# Varying a minibinder against a bacterial nucleotidyltransferase domain protein

The surface this binder covers, on a bacterial nucleotidyltransferase domain protein, runs along a helix, around a glycine-rich loop and into a strand. A tyrosine on the helix and a phenylalanine in the loop offer rings to pack against. The loop and strand expose backbone for hydrogen bonding, and two aspartates add negative charge.

Target sequence: MIDKKTIEEVKNRLVKTYNPLAIYIFGSYAWGSPTEDSDLDLLIIIDKSNEKSYSRSIAGHKALFGVGISKDIIIYTKEEFDKISENITTLGYKIKREGELIYARA

Starting minibinder, 74 residues: SQEERELAERLLREVDREFEKFENVARELPENPDDFIQSIREFFRATRKSRALVEIRNFIKLLKKLIRRIRAAQ

The predicted pose of the binder on its target:
């Protein structure tokens, strides 16, 4: 299990890395029963990106190196997230409704 | 422990295999694949040096994800 101090450290490192609009936890840590093998599933919403979608998360994985957690990171722009979360059958819709928002830019 | 060392060695061999796959697919990317590959190679080296099971597992997952995403973009 991942404690609150570790979640706060993860948040702080990702905010420094991405200057995001928002960070959500989703998956078993947000709406399930996480186990020792469960990933901390993180969605990071950013303004814009010039990077291809497959490369965006690399900086986040590097930033979290050494925290000692199993994690997965997804990066969407605001426009992408709004679009994908319109459909009620998508993971994006579920994250918007049931995800745990751990950071929002003022 | 002996079990943890053996697991780490097995996982490091998997890292090596997945990194080679990654290099092969990434070389076909259209613009400046060498810089992208080099940035991941640096992460690969840090992961191997750490010998931390969780970091090794995280990197394997990352490589498999990258391979899938690059292949889908082809």

The binder meets this surface mainly with its second and third helices. Each trial makes substitutions in the best design so far, called the reference, and is compared with it. All structures and outcomes here are model predictions, untested by experiment.

Trial 1. I70L changes a third-helix isoleucine that rests against the target's Tyr54. The binder ends up with about the same predicted binding, so the starting design remains the reference. Leucine reaches the same ring, which suggests that either hydrophobic shape will do.

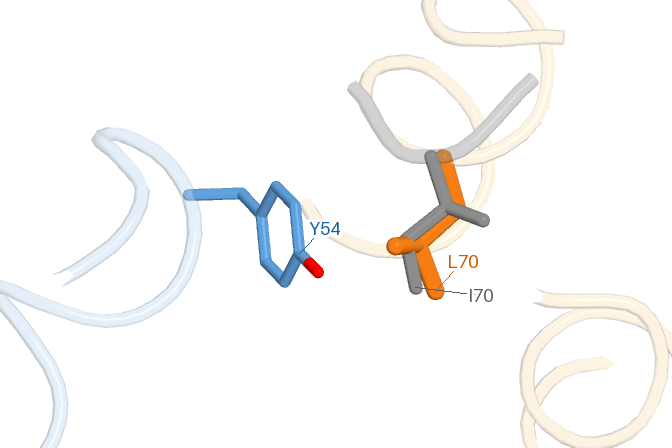
I70L beside target Tyr54, with the old side chain gray, the new one orange and target residues blue. Throughout, dashed lines are the polar contacts of just the one model drawn; only those that persist from model to model count as bonds in the text.

Trial 2. F36L and I40V trim two second-helix residues: Phe36 lies against the target's Tyr54, Ser55 and Ile58, and Ile40 also meets Ile58. When you put both into the binder, predicted affinity rises, and this becomes the reference. Leu36 keeps target Tyr54 and Ser55, while Val40 keeps Ile58. Smaller hydrophobic groups may settle more easily against the target helix, though neither can be credited alone.

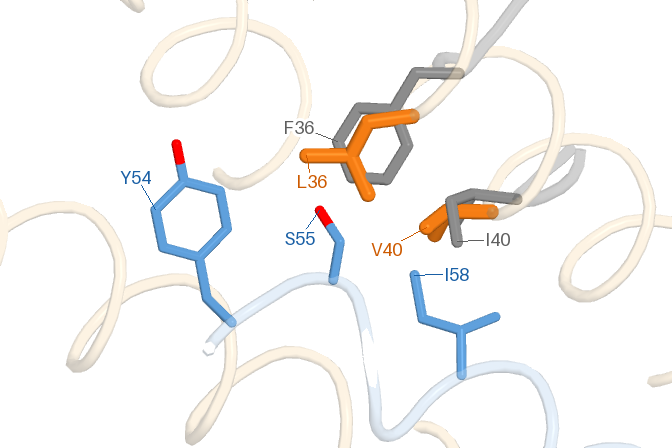
F36L and I40V with target Tyr54, Ser55 and Ile58.

Trial 3. R69G removes a third-helix side chain that, in the reference, forms a salt bridge with the target's Asp72. The substitution makes the modelled interaction stronger and is carried forward. Gly69 only grazes target Tyr54, but the binder's Asn58 and Lys65 gain hydrogen bonds to the backbone of target Lys71 and Ile73, respectively. Some packing is lost along the second helix, yet removing bulk may let the third sit better against the strand.

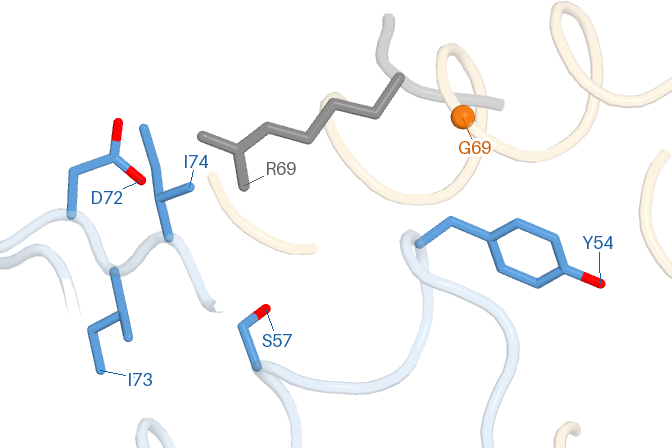
R69G with target Tyr54, Ser57, Asp72, Ile73 and Ile74.

Trial 4. F43E and E55S alter both contacting helices. Phe43, on the second, sits against the target's His61, Lys62 and Phe65. Glu55, on the third, touches that same Phe65 and hydrogen-bonds to the backbone of target Gly66 and Gly68. For this pair, the model expects binding to fall sharply. Glu43 retains only Lys62, and Ser55 just brushes Phe65 without bonding to the loop. Lost hydrophobic cover and lost hydrogen bonds could both contribute.

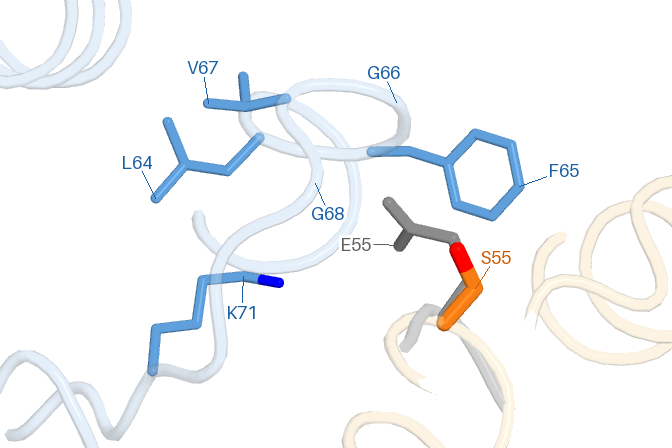
E55S beside the target loop, including Phe65, Gly66 and Gly68.

Trial 5. E42D shortens a second-helix glutamate that skims the target's Lys62, and G69W puts tryptophan where glycine hardly reaches target Tyr54. The binder is predicted to end up binding far worse. Asp42 has no lasting contact, while Trp69 presses on the target's Ser53 and Tyr54. The added packing does not explain the drop, although a preference for little bulk at position 69 would agree with trial 3.

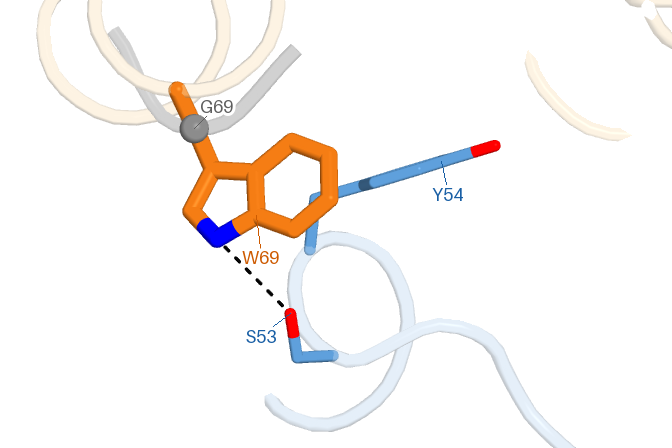
G69W with target Ser53 and Tyr54.

Trial 6. L36R and L66H replace two leucines facing the target helix. Leu36 now only brushes its Tyr54, Ser55 and Ile58, while Leu66, on the binder's third helix, leans on Ile58. With both in place, predicted affinity falls steeply. The model cannot place this variant reliably, so there are no new contacts to read. Charged or polar groups probably suit this hydrophobic patch poorly.

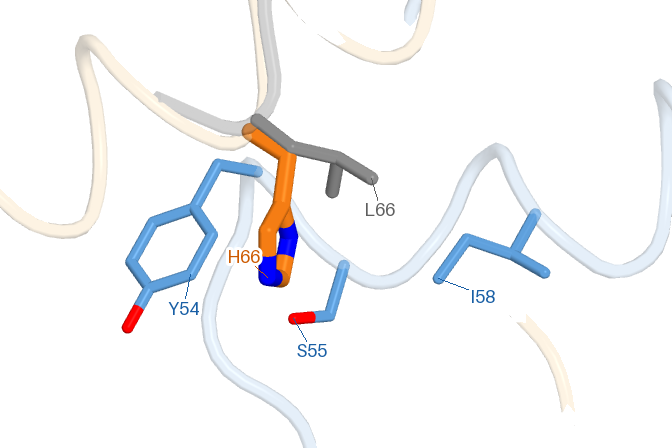
L66H with target Tyr54, Ser55 and Ile58.

Trial 7. K61D and L62T change neighbours on the third helix, where Lys61 forms a salt bridge with the target's Asp39 and Leu62 rests on its His61. Relative to the reference, they make the computed interaction much weaker. Thr62 still meets His61 and adds a hydrogen bond to it, but Asp61 loses the bridge and scarcely reaches target Ser70. Negative charge near Asp39 is a plausible cost, though the pair does not isolate it.

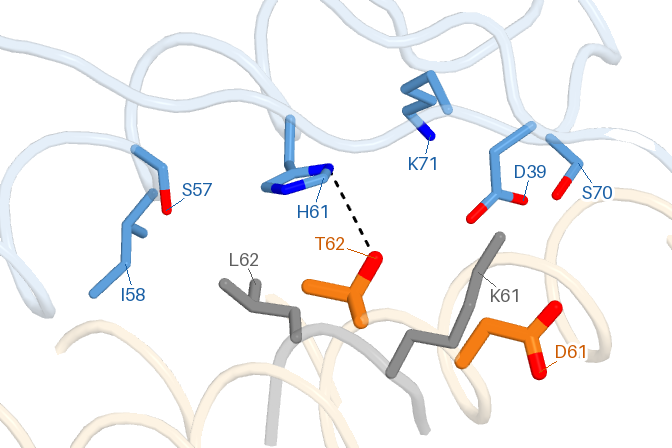
K61D and L62T with target residues including Asp39, His61 and Ser70.

Trial 8. E55Q swaps an acid for an amide at the binder residue that touches target Phe65 and bonds to the backbone of Gly66 and Gly68. The model expects binding to fall. Gln55 keeps the ring contact but loses the hydrogen bonds. Since the side chains are nearly the same size, the likely difference is chemical: both oxygens of a carboxylate can accept bonds from backbone NH groups, whereas the amide has one oxygen and no charge.

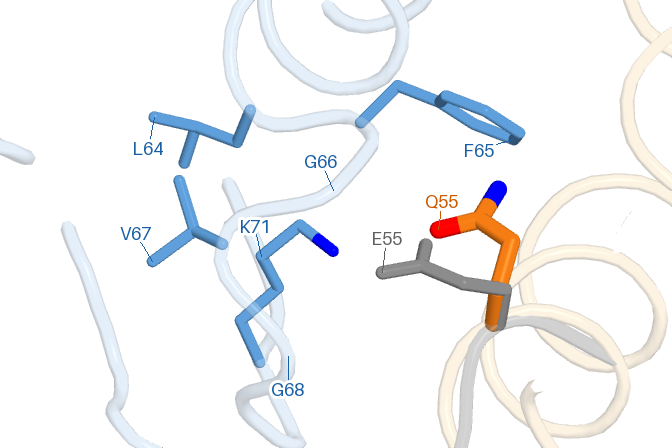
E55Q beside the target loop, including Phe65, Gly66 and Gly68.

Trial 9. V54G removes a third-helix side chain lying over the target's Gly68 and Ile69, and K61N replaces the lysine paired with target Asp39. The binder ends up with worse predicted binding. Neither new residue stays in contact, and the hydrogen bonds to the strand gained in trial 3 disappear. Both original side chains may help hold this helix in place.

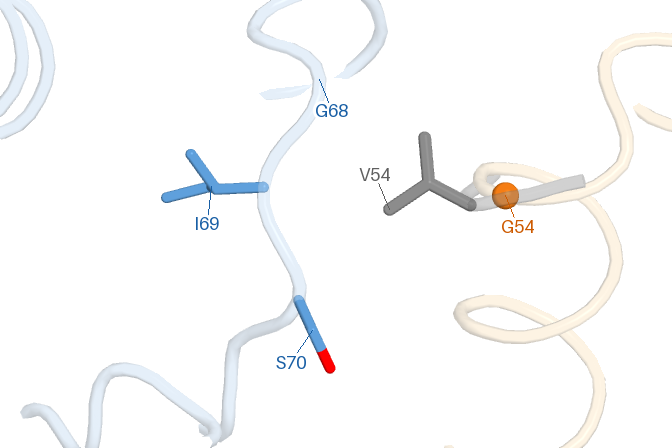
V54G with target Gly68, Ile69 and Ser70.

Trial 10. P30V changes a binder loop proline with no persistent target contact, and T47V changes a second-helix threonine at the edge of the target's Phe65. When you put them in, predicted affinity rises, and both join the reference. Val30 lightly touches target Tyr54, while Val47 packs against Phe65, now accompanied by the binder's Ala46 and Ser50. Trading a hydroxyl for a methyl plausibly suits the ring, but the loop change may also matter.

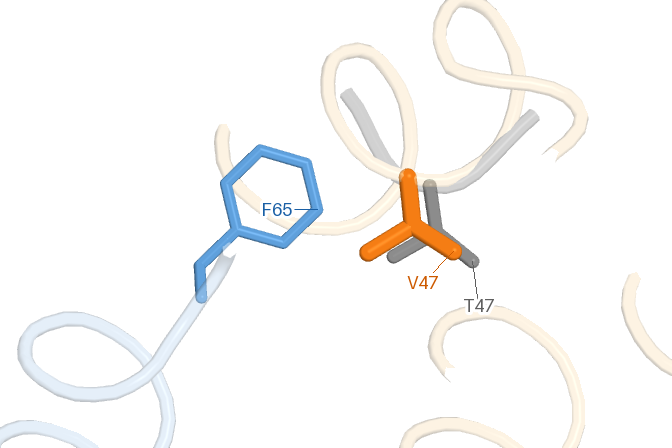
T47V with target Phe65.

Trial 11. L36Q puts a polar amide in place of the leucine that skims the target's Tyr54, Ser55 and Ile58. Relative to the reference, it makes the predicted interaction far weaker. No dependable bound arrangement emerges. As trial 6 hinted, position 36 seems to need hydrophobic character even though its direct contacts are light.

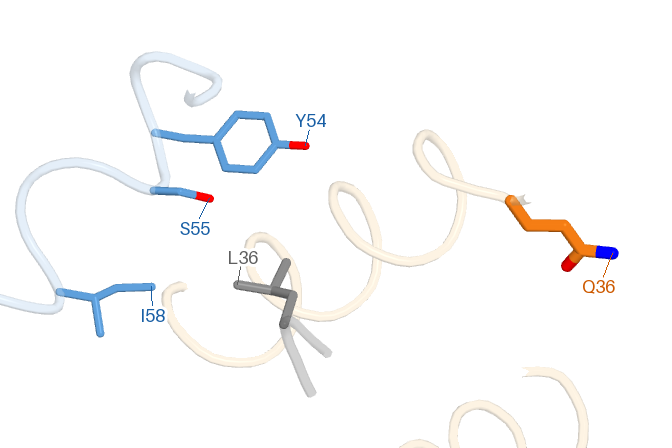
L36Q laid onto the earlier design's pose, with target Tyr54, Ser55 and Ile58.

Trial 12. A46F and G69Y add rings where the binder's Ala46 meets target Phe65 and its Gly69 grazes target Tyr54. For these, the model expects a large fall in binding. Each new ring packs against the same partner, but hydrogen bonds are lost from binder Ser39 to target Lys62 and from binder Glu55 to target Gly68. Extra bulk at either site may prop the surfaces apart.

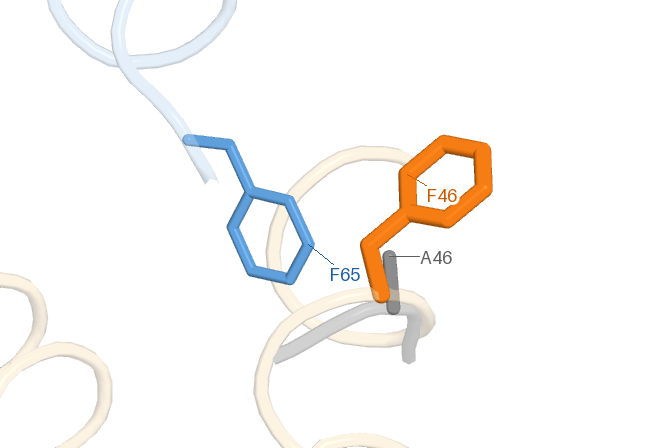
A46F with target Phe65.

Trial 13. V30I adds one carbon to the binder loop residue at the fringe of the target's Tyr54. The binder ends up binding far worse in the prediction. The model finds no trustworthy placement for it, and the known contacts do not explain so large an effect.

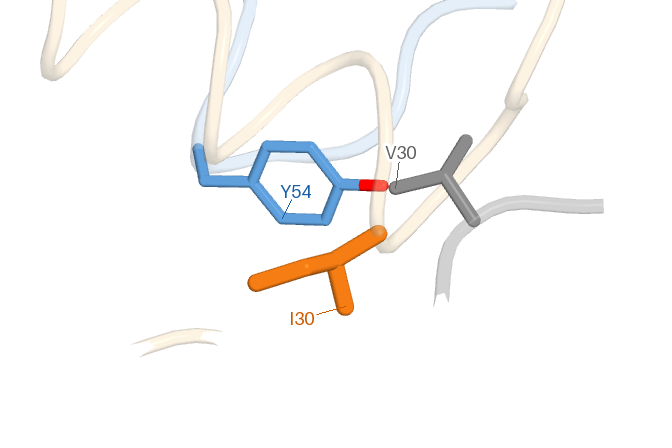
V30I laid onto the earlier design's pose, with target Tyr54.

Trial 14. F43V and L62I change two residues that share the target's His61, with Phe43 also covering its Lys62 and Phe65. When you make both substitutions, computed affinity drops sharply. Ile62 still meets His61, but Val43 touches only Lys62, and the binder's Ser39 loses its hydrogen bonds to that lysine. Valine is hydrophobic but probably too short to span the site.

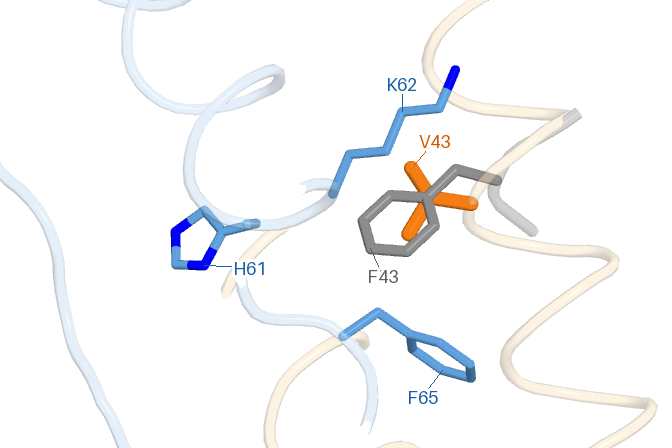
F43V with target His61, Lys62 and Phe65.

Trial 15. L36V shortens the leucine near the target's Tyr54, Ser55 and Ile58, while F43N replaces the ring covering its His61, Lys62 and Phe65. Together they make the modelled interaction weaker than the reference's. Val36 faintly contacts Ser55 and Ile58, and Asn43 keeps only Lys62. Uncovering His61 and Phe65 is again a likely cost, though the contacts do not show why the loss is milder than in trial 14.

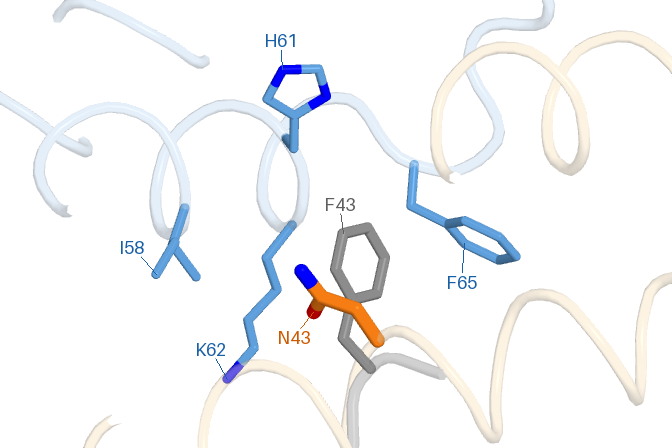
F43N with target Ile58, His61, Lys62 and Phe65.

Trial 16. S50V and E55S replace two binder residues flanking the target's Phe65, of which Glu55 also bonds to the loop backbone. The model expects binding to fall a long way. Both new side chains touch the ring, but the bonds to target Gly66 and Gly68 are gone and the binder shifts position. This fits an anchoring role for Glu55, although Val50 may share the responsibility.

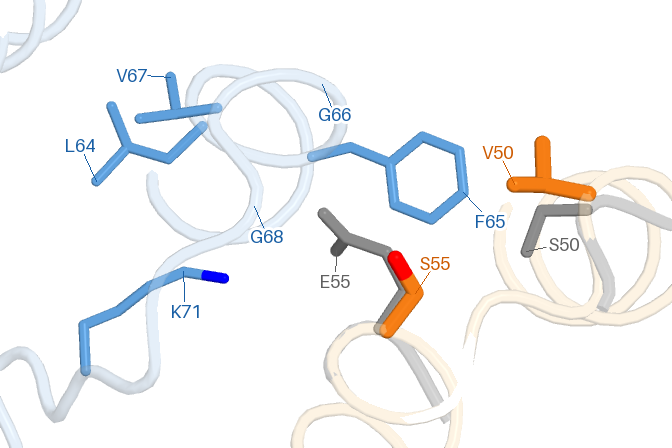
S50V and E55S beside the target loop, including Phe65, Gly66 and Gly68.

Trial 17. F43L replaces the ring against the target's His61, Lys62 and Phe65, and K61R replaces the lysine that pairs with its Asp39 and hydrogen-bonds to Ser70. The binder is predicted to bind about as well as before, and the reference is unchanged. Leu43 reaches the same partners as phenylalanine, while Arg61 keeps the salt bridge and bonds to the backbone of target Lys71. Hydrophobic reach and positive charge appear to matter more than exact identity.

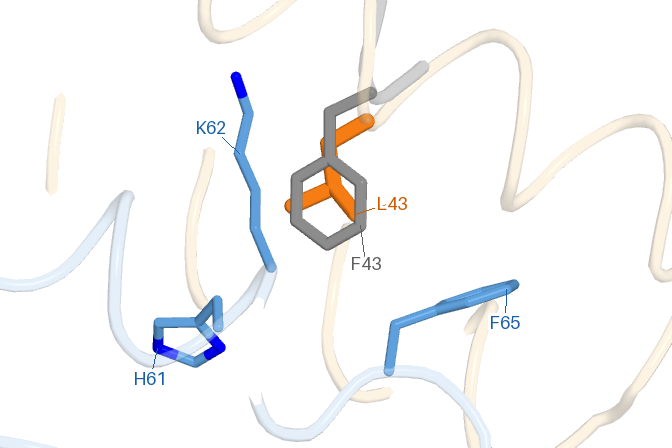
F43L with target His61, Lys62 and Phe65.

Trial 18. F43K puts a charge where Phe43 covers the target's His61, Lys62 and Phe65, and L62A cuts back the leucine resting on His61. When you put these into the binder, predicted affinity falls steeply. The model settles on no reliable complex. Stripping hydrophobic cover from His61 and bringing a positive charge near target Lys62 are both possible causes.

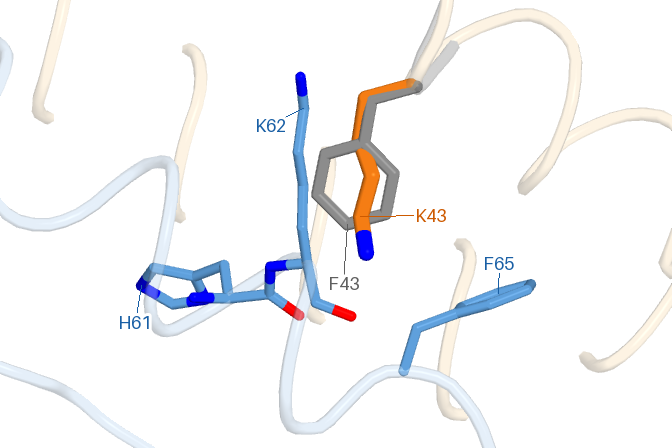
F43K laid onto the earlier design's pose, with target His61, Lys62 and Phe65.

The best design of the series is the reference from trial 10. It carries P30V, F36L, I40V, T47V and R69G, has a confidently modelled interface, and is predicted to bind far better than the start.

Final sequence: SQEERELAERLLREVDREFEKFENVARELVENPDDLIQSVREFFRAVRKSRALVEIRNFIKLLKKLIRGIRAAQ

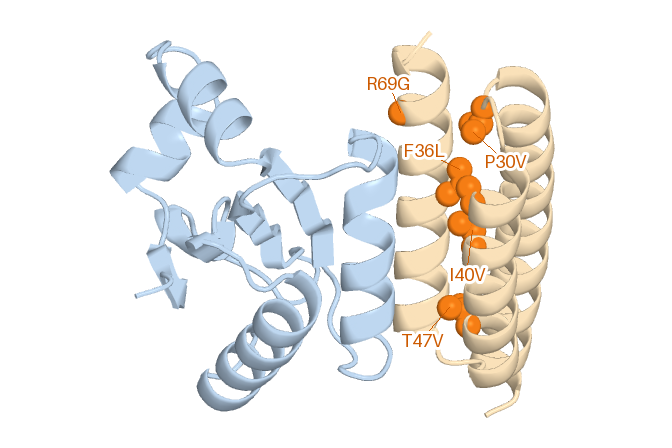
The whole final complex, with the target pale blue, the binder pale orange and side chains that differ from the start as orange spheres.

Against this target, the predictions favor close hydrophobic cover without excess bulk. Binder position 43 does best with phenylalanine or leucine, spanning the target's His61, Lys62 and Phe65. The binder's Leu62 also covers His61, its Ser39 hydrogen-bonds to Lys62, and its compact Ala46, Val47 and Ser50 surround Phe65. Near target Tyr54 and Ile58, the favored binder residues are leucine at 36 and 66, isoleucine or leucine at 70, and glycine at 69.

Along the target's loop and strand, the predictions favor specific polar partners. Binder Glu55 bonds to the backbone of Gly66 and Gly68, with binder Val54 packed alongside, and binder Asn58 bonds to the backbone of Ile69 and Lys71. Lysine or arginine at 61 pairs with target Asp39, and lysine at 65 with target Asp72.

The clearest things to avoid, each tried alone, are glutamine at binder position 36 or 55 and isoleucine at 30. With less certainty, the paired substitutions also argue against short or polar side chains at 43, large rings at 46 or 69, and losing the positive charge at 61.